# A two-helix minibinder against bacterial archease

A phenylalanine in a loop of bacterial archease offers its aromatic ring to an incoming binder, at a site that also takes in a helical face and a short stretch of strand. The binder considered here is a 75-residue miniprotein that meets this site with two helices.

Target sequence: MSGKGFEILEHPADIGFRAFGQTREELFENAAAALFYLTCGMSAVEERESREIAATGKDEETLLYGWLAELLAVAETEHLVFRRVDVTALGAESVRGTAYGEAYDAARHEMGTNIKAITFHQMKVEETAEGWSARVFVDV

Starting binder: VSKEELAELLRQVQAMKMEALVREREVRFRIEASGGEASPEQERRLRELKEAAERYKAQQEEVLDELAEMRAAAQ

Modelled complex:
Amino acid sequence: MSGKGFEILEHPADIGFRAFGQTREELFENAAAALFYLTCGMSAVEERESREIAATGKDEETLLYGWLAELLAVAETEHLVFRRVDVTALGAESVRGTAYGEAYDAARHEMGTNIKAITFHQMKVEETAEGWSARVFVDV
Amino acid sequence: VSKEELAELLRQVQAMKMEALVREREVRFRIEASGGEASPEQERRLRELKEAAERYKAQQEEVLDELAEMRAAAQ
């Protein structure tokens, strides 16, 4: 997934990612892409359905946490695998977007990491002169 | 209450929310597999699971707010 705005972080006890973006919107989109990559890997996921995603949070880390947690929850509730998301509104304490994917199909989708939860462990969101970055770990 | 304790609570609450959602999907699958009509017990179970997931989501939001407040106070 090089060139997709994130890199996977692995450690014997932990799995996660670092995501990047030139804007906050791009950061949130690429963090979502990393999450999707962890759940369904390199499977060919088509964009046949979409779902509206909304979350809130009072600072950057809690907002990003809420965003990723809602993506997981919607994917589970709808039994979907997501491929991409567009952030459509992003304020200081809120985010909205559209996630695209399709119904899970065991014949075509090889599940990757089974993610039980997003964690706050070592969660970090930074803005620098060169752009935005975030570090996220998950419970598997 | 420390940040580490709130982070652990957050993990637990989100995991319980996800479990409730998984169980709701399982009940829906059984209903569809048996012809699409939910029994009164299945309808009650779906309602209970949905309400539990909503309560866990509200708890998640409360813990996230507390974490943000602790981070702001530490700066």

All structures are computed, and every effect described rests on a model's assessment of the predicted interface, not on measurement. Each variant is made from the best design so far, called the parent, and compared with it. Swaps always refer to binder positions.

## Around target Phe120 and Tyr65

L64I/L67R alters two leucines of binder helix 2: Leu64 rests on target Thr62 and Tyr65, and Leu67 on target Phe120. The pair leaves the binder with much weaker predicted binding, and no reliable pose emerges. A charge beside the ring or a β-branched residue in the helix could each be costly, but their effects cannot be separated.

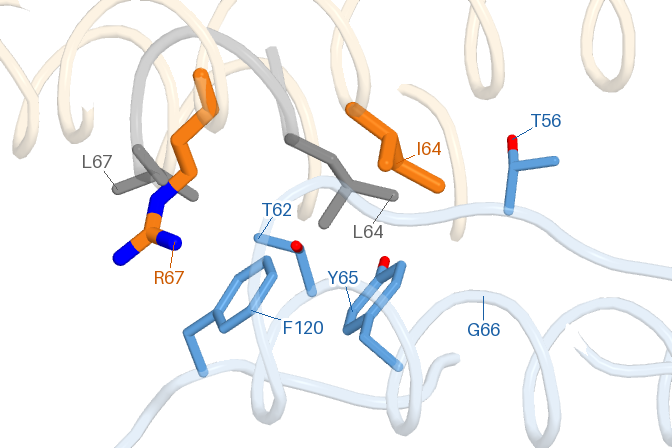
L64I/L67R near target Thr62, Tyr65 and Phe120, with old side chains in gray, new ones in orange and target residues in blue. Dashes in these pictures mark polar contacts in a single prediction; the text counts only contacts that most of the models share.

L67V shortens the binder leucine that lies against target Phe120. In this variant, the modelled association is weaker than in the parent. Val67 still touches Phe120 and also meets target Thr62, but binder Gln14 loses its hydrogen bond to the backbone of target Ile118. Hydrophobicity alone seems insufficient here, and leucine's shape probably matters.

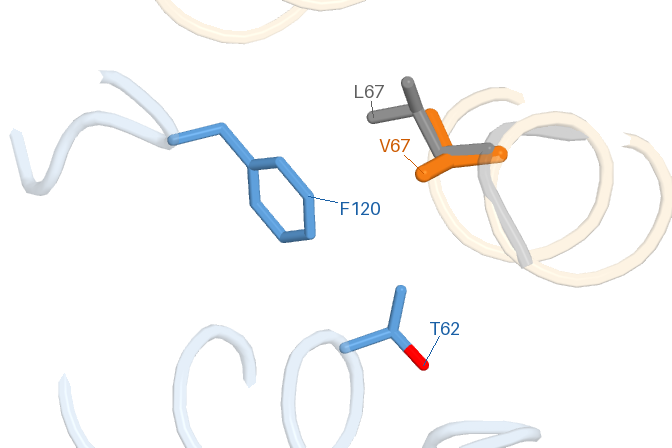
L67V beside target Thr62 and Phe120.

L10F/R25A changes two well-separated positions on helix 1. Binder Leu10 contacts target Tyr65 and Phe120, while binder Arg25 forms a salt bridge with target Glu76 and leans on His79. For predicted binding, the combination is strongly detrimental. The model cannot place the binder with confidence, which could reflect crowding by the new ring, loss of the ion pair, or both.

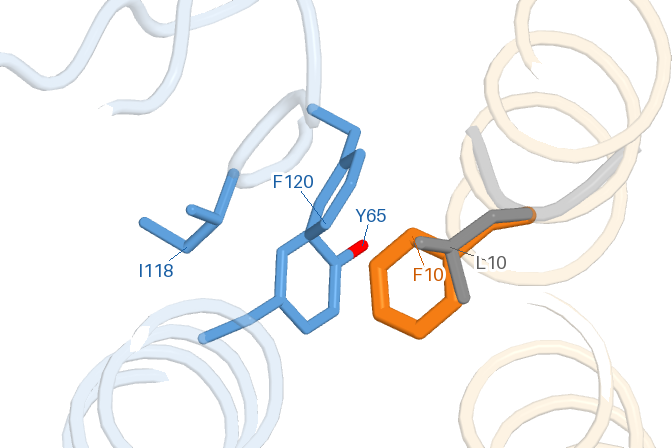
L10F, laid onto the parent's pose, with target Tyr65, Ile118 and Phe120.

L10H replaces only the binder leucine that touches both target rings, Tyr65 and Phe120. With this swap, computed binding comes out far weaker than for the parent, and the pose is uncertain. Histidine is flat and polar, so it probably fits poorly where a branched aliphatic side chain sat.

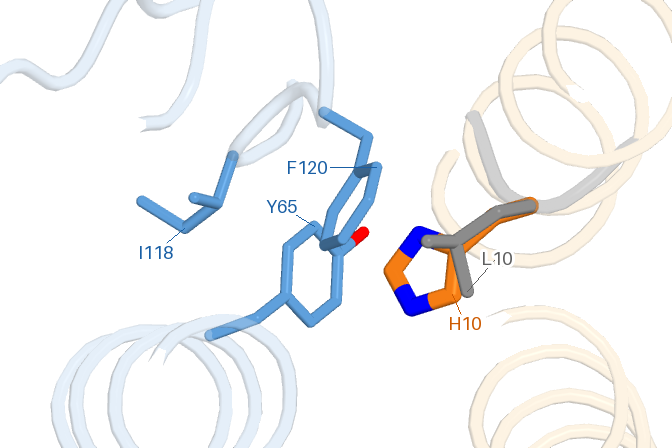
L10H, superimposed on the parent's pose, with target Tyr65, Ile118 and Phe120.

## The flanks at target Lys58 and Glu76

A68G removes the methyl group that binder helix 2 places against target Lys58. For this variant, we'd expect binding on par with the parent's, and the swap is not retained. Gly68 only grazes target Lys58 and Thr62. Binder Gln60 and Asp65 lose packing against target Tyr65 and Lys58, respectively, while binder Leu64 gains target Phe120 and binder Arg71 gains packing against target Asp59. These shifts may offset one another.

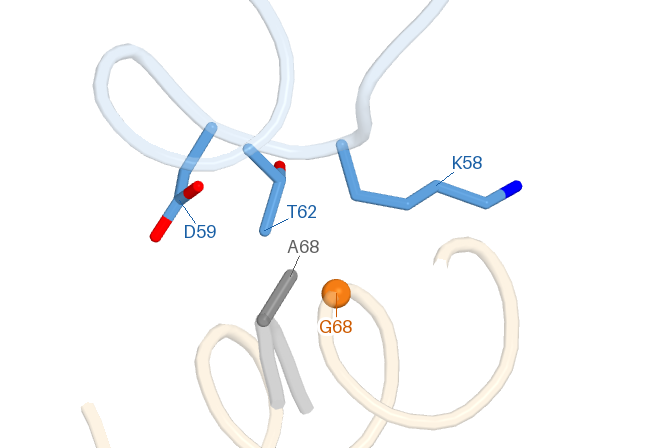
A68G with target Lys58, Asp59 and Thr62.

R25H replaces the binder arginine that pairs with target Glu76 and lies against His79. It leaves the binder far weaker in the prediction, with no dependable placement. Histidine is shorter and mostly uncharged at neutral pH, so it is unlikely to reproduce arginine's reach and polar contacts at this edge.

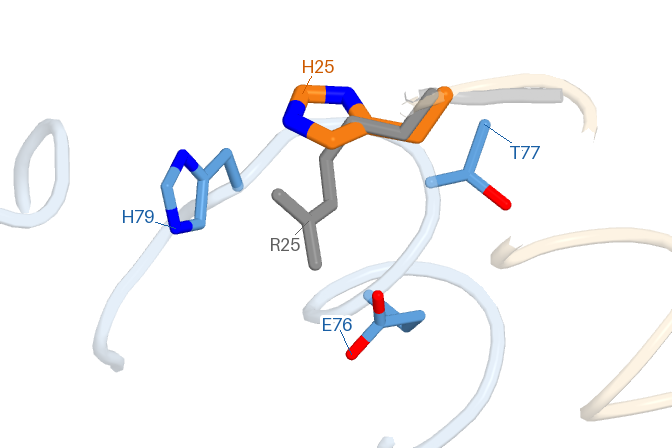
R25H, laid onto the parent's pose, near target Glu76, Thr77 and His79.

D65E/L67W lengthens binder Asp65, which packs and forms a salt bridge with target Lys58, and enlarges binder Leu67, the neighbor of target Phe120. In this variant, the predicted hold on the target is weaker than in the parent. Glu65 touches Lys58 without the salt bridge, Trp67 meets target Thr62 and Phe120, and binder Leu64 also reaches Phe120. The added hydrophobic contact brings no net benefit, though neither swap is isolated.

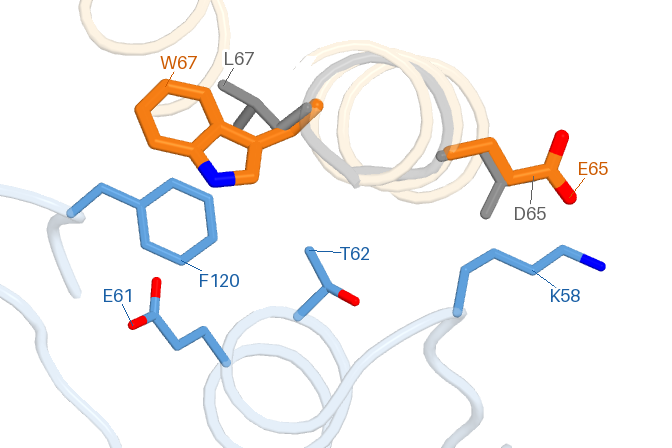
D65E/L67W with target Lys58, Glu61, Thr62 and Phe120.

## The target's helical face and its neighbors

K17Q/L67K changes binder Lys17, which only brushes target Ala69 and Ala73, along with binder Leu67 on target Phe120. For modelled binding, the pair is highly detrimental, and no trustworthy pose results. The lysine at 67 is the likelier cause, since the earlier variant with a positive charge there fared similarly, but both variants carry a second swap.

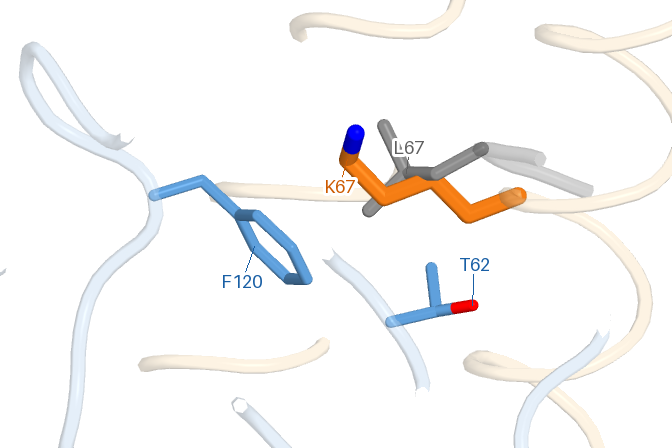
L67K beside target Thr62 and Phe120.

L21M exchanges the helix 1 leucine resting on target Ala73 for a longer, more flexible side chain. With it, predicted binding comes out weaker than for the parent. The pose is too uncertain to yield contacts, so the structure offers no explanation.

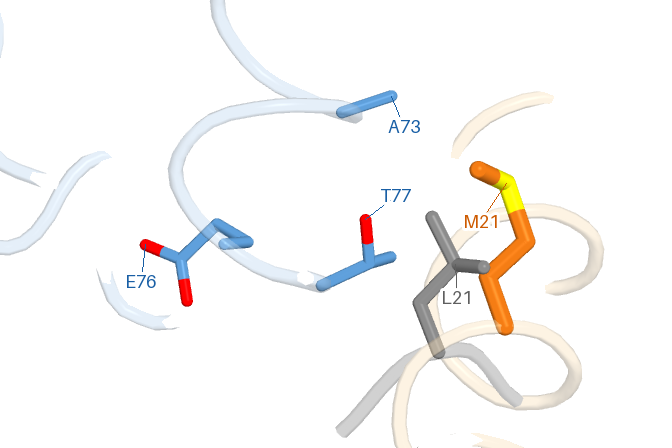
L21M near target Ala73, Glu76 and Thr77.

R25Y/R71Y replaces an arginine at each end of the interface. Binder Arg25 engages target Glu76 and His79, while binder Arg71 forms salt bridges with target Asp59 and Glu61 and touches Phe120. For this variant, we'd expect binding far below the parent's. No firm pose is found, plausibly because tyrosines cannot balance these acidic patches. Position 25 is sensitive on its own, so the share due to position 71 is unknown.

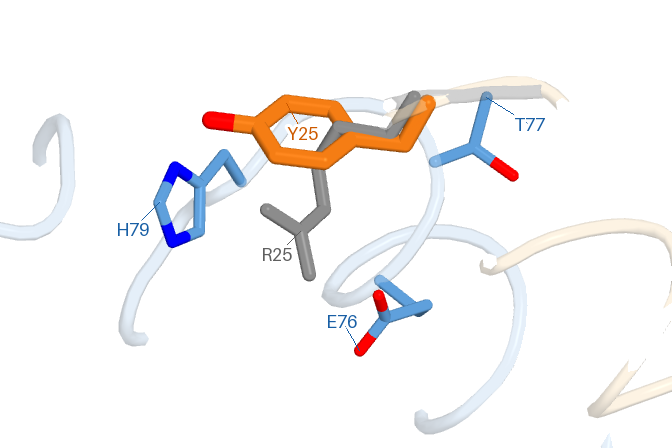
R25Y, superimposed on the parent's pose, with target Glu76, Thr77 and His79.

R11Q/L21M changes binder Arg11, the salt-bridge partner of target Asp139, together with binder Leu21 on target Ala73. It leaves the binder about equally good in the prediction, and the parent stays. Gln11 now rests on target Ala117, and Met21 on target Thr77. Binder Met18 loses target Leu72, while binder Val22 loses its packing and Arg25 its salt bridge with target Glu76. Since L21M alone is unfavorable, R11Q appears to compensate, although the contacts do not show how.

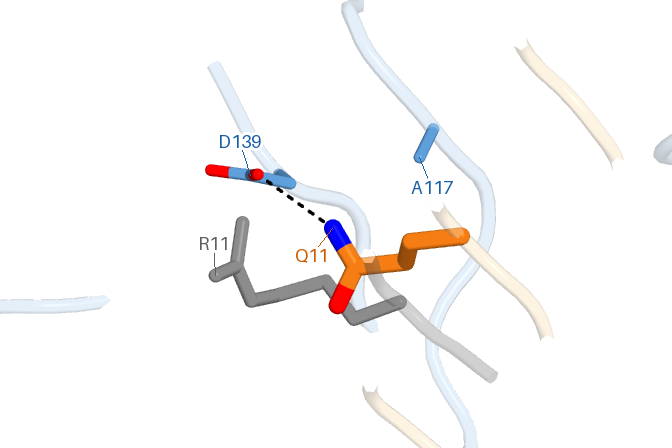
R11Q with target Ala117 and Asp139.

M18F/Q60L alters binder Met18, which spans target Leu72, Ala73 and Glu76, and binder Gln60, which lies against target Tyr65. In this variant, the computed association is much weaker than in the parent, and the binder's position is unresolved. A rigid ring may not follow the surface as methionine does, but Q60L could also contribute.

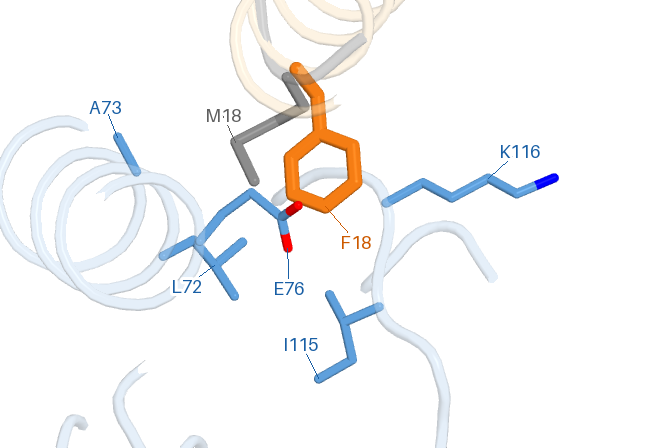
M18F with target Leu72, Ala73, Glu76, Ile115 and Lys116.

K57F replaces the helix 2 lysine that forms a salt bridge with target Glu70. For predicted binding, the swap is detrimental, and it gives no reliable pose. A hydrophobic ring is probably a poor neighbor for the carboxylate, so the cost need not come solely from the missing ion pair.

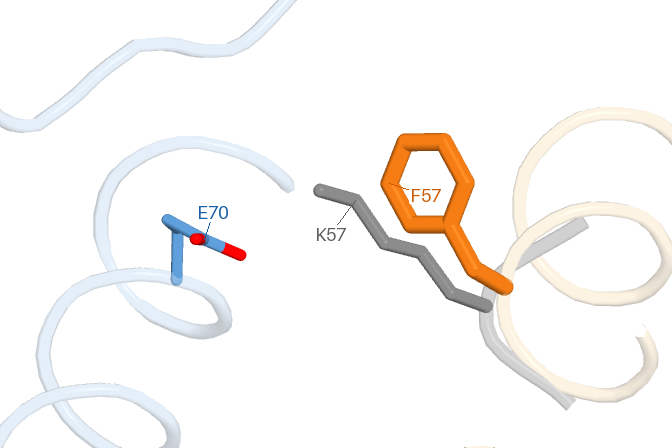
K57F beside target Glu70.

## The target strand and the surrounding rim

A15L enlarges a helix 1 alanine that only just reaches target Lys116 and Ala117. With this swap, predicted binding comes out far stronger than for the parent, and the variant becomes the new parent. Leu15 packs against both strand residues, and binder Arg28 gains a hydrogen bond to the backbone of target Thr77. Leucine likely fills space that alanine left empty, against the target's alanine and the aliphatic part of its lysine.

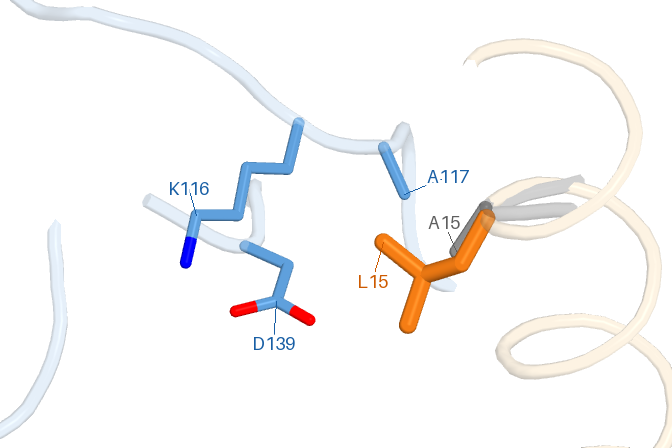
A15L with target Lys116, Ala117 and Asp139.

R11T/Q60M changes binder Arg11, paired with target Asp139, and binder Gln60, resting on target Tyr65. For this variant, we'd expect stronger binding than the parent's, and both swaps are carried forward. Thr11 packs against Asp139, and Met60 keeps the contact with Tyr65. Binder Lys3, Ala7 and Leu64 all gain contact with target Phe120, while binder Lys57 loses its salt bridge to target Glu70. A smaller residue at 11 may let helix 1 settle closer, and methionine may suit the tyrosine ring better, but neither swap can be credited alone.

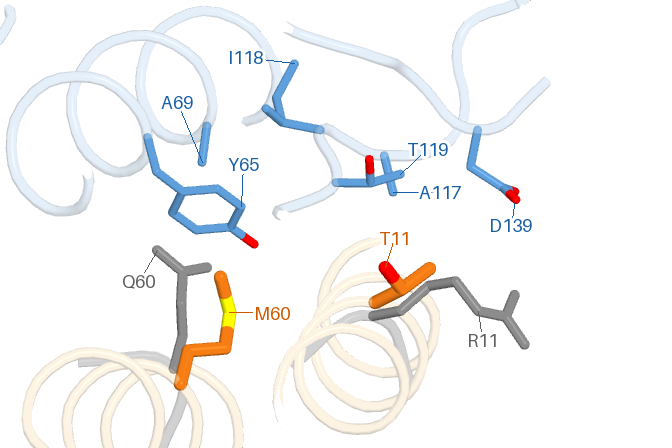
R11T/Q60M with target Tyr65, Ala69, Ala117, Ile118, Thr119 and Asp139.

E4D/D65E shortens binder Glu4, which has no persistent target contact, and lengthens binder Asp65, the partner of target Lys58. It leaves predicted binding essentially unchanged and is not adopted. Asp4 remains unengaged, and Glu65 again touches Lys58 without a salt bridge. That ion pair thus seems dispensable, which points to the tryptophan as the likelier liability in D65E/L67W.

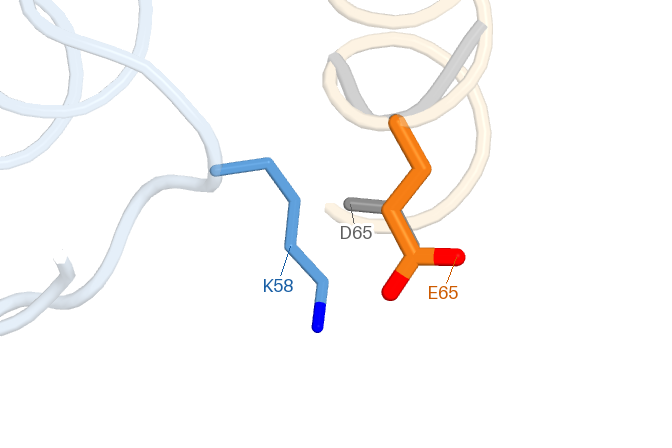
D65E beside target Lys58.

L10Y/R28A changes binder Leu10, against target Tyr65 and Phe120, and binder Arg28, which in this parent only skims target Thr77. In this variant, the modelled hold on the target is far weaker than in the parent. The pose shifts, with Tyr10 touching only Tyr65 and Ala28 making no steady contact. Binder Gln14 trades its hydrogen bond with Tyr65 for one to the backbone of target Ala69 and meets Ala73, while binder Lys17 pairs with target Glu70. Binder Lys3 loses Phe120, and binder Thr11 loses target Asp139. All three variants with a ring at position 10 fare badly, suggesting a poor steric fit, although R28A may contribute here.

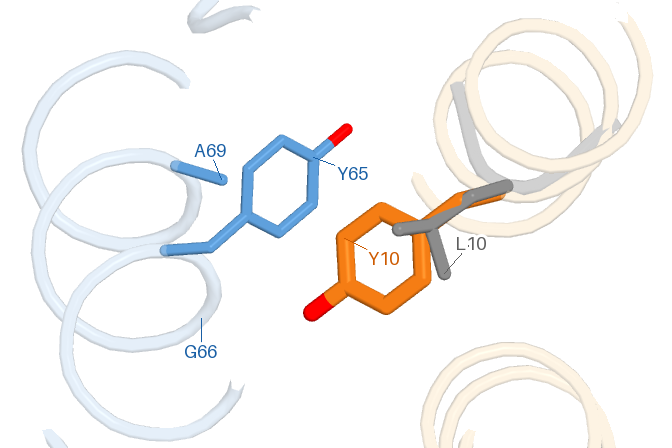
L10Y with target Tyr65, Gly66 and Ala69, the parent binder laid onto the new pose.

## The interface as a whole

The best design overall carries R11T/A15L/Q60M. Its interface is modelled with confidence, and its predicted binding is far stronger than that of the starting binder.

Final binder: VSKEELAELLTQVQLMKMEALVREREVRFRIEASGGEASPEQERRLRELKEAAERYKAQMEEVLDELAEMRAAAQ

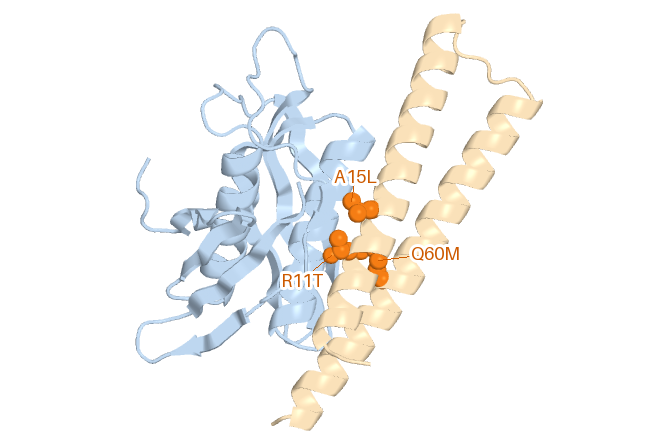
The final complex, with the target in pale blue, the binder in pale orange and side chains that differ from the start as orange spheres.

The predictions favor nonpolar cover for target Tyr65 and Phe120, supplied by binder leucines at 10, 64 and 67, with methionine at 60. They also favor leucine at 15 against target Lys116 and Ala117, the largest gain traced to one swap. Binder Gln14, never varied, hydrogen-bonds to target Tyr65 and the Ile118 backbone, while binder Met18 and Leu21 cover the helical face around target Ala73.

At the edges, the predictions favor arginine at binder position 25, facing target Glu76 and His79. Binder Arg71 holds target Asp59 and Glu61, though its value is not isolated. The salt bridges from binder positions 11, 57 and 65 appear expendable, and threonine serves at 11. The changes to avoid, on these predictions, are rings at 10 or 57, replacement of Arg25, and a smaller side chain at 67. On the evidence of paired swaps only, positive charge or tryptophan at 67 and phenylalanine at 18 are also disfavored.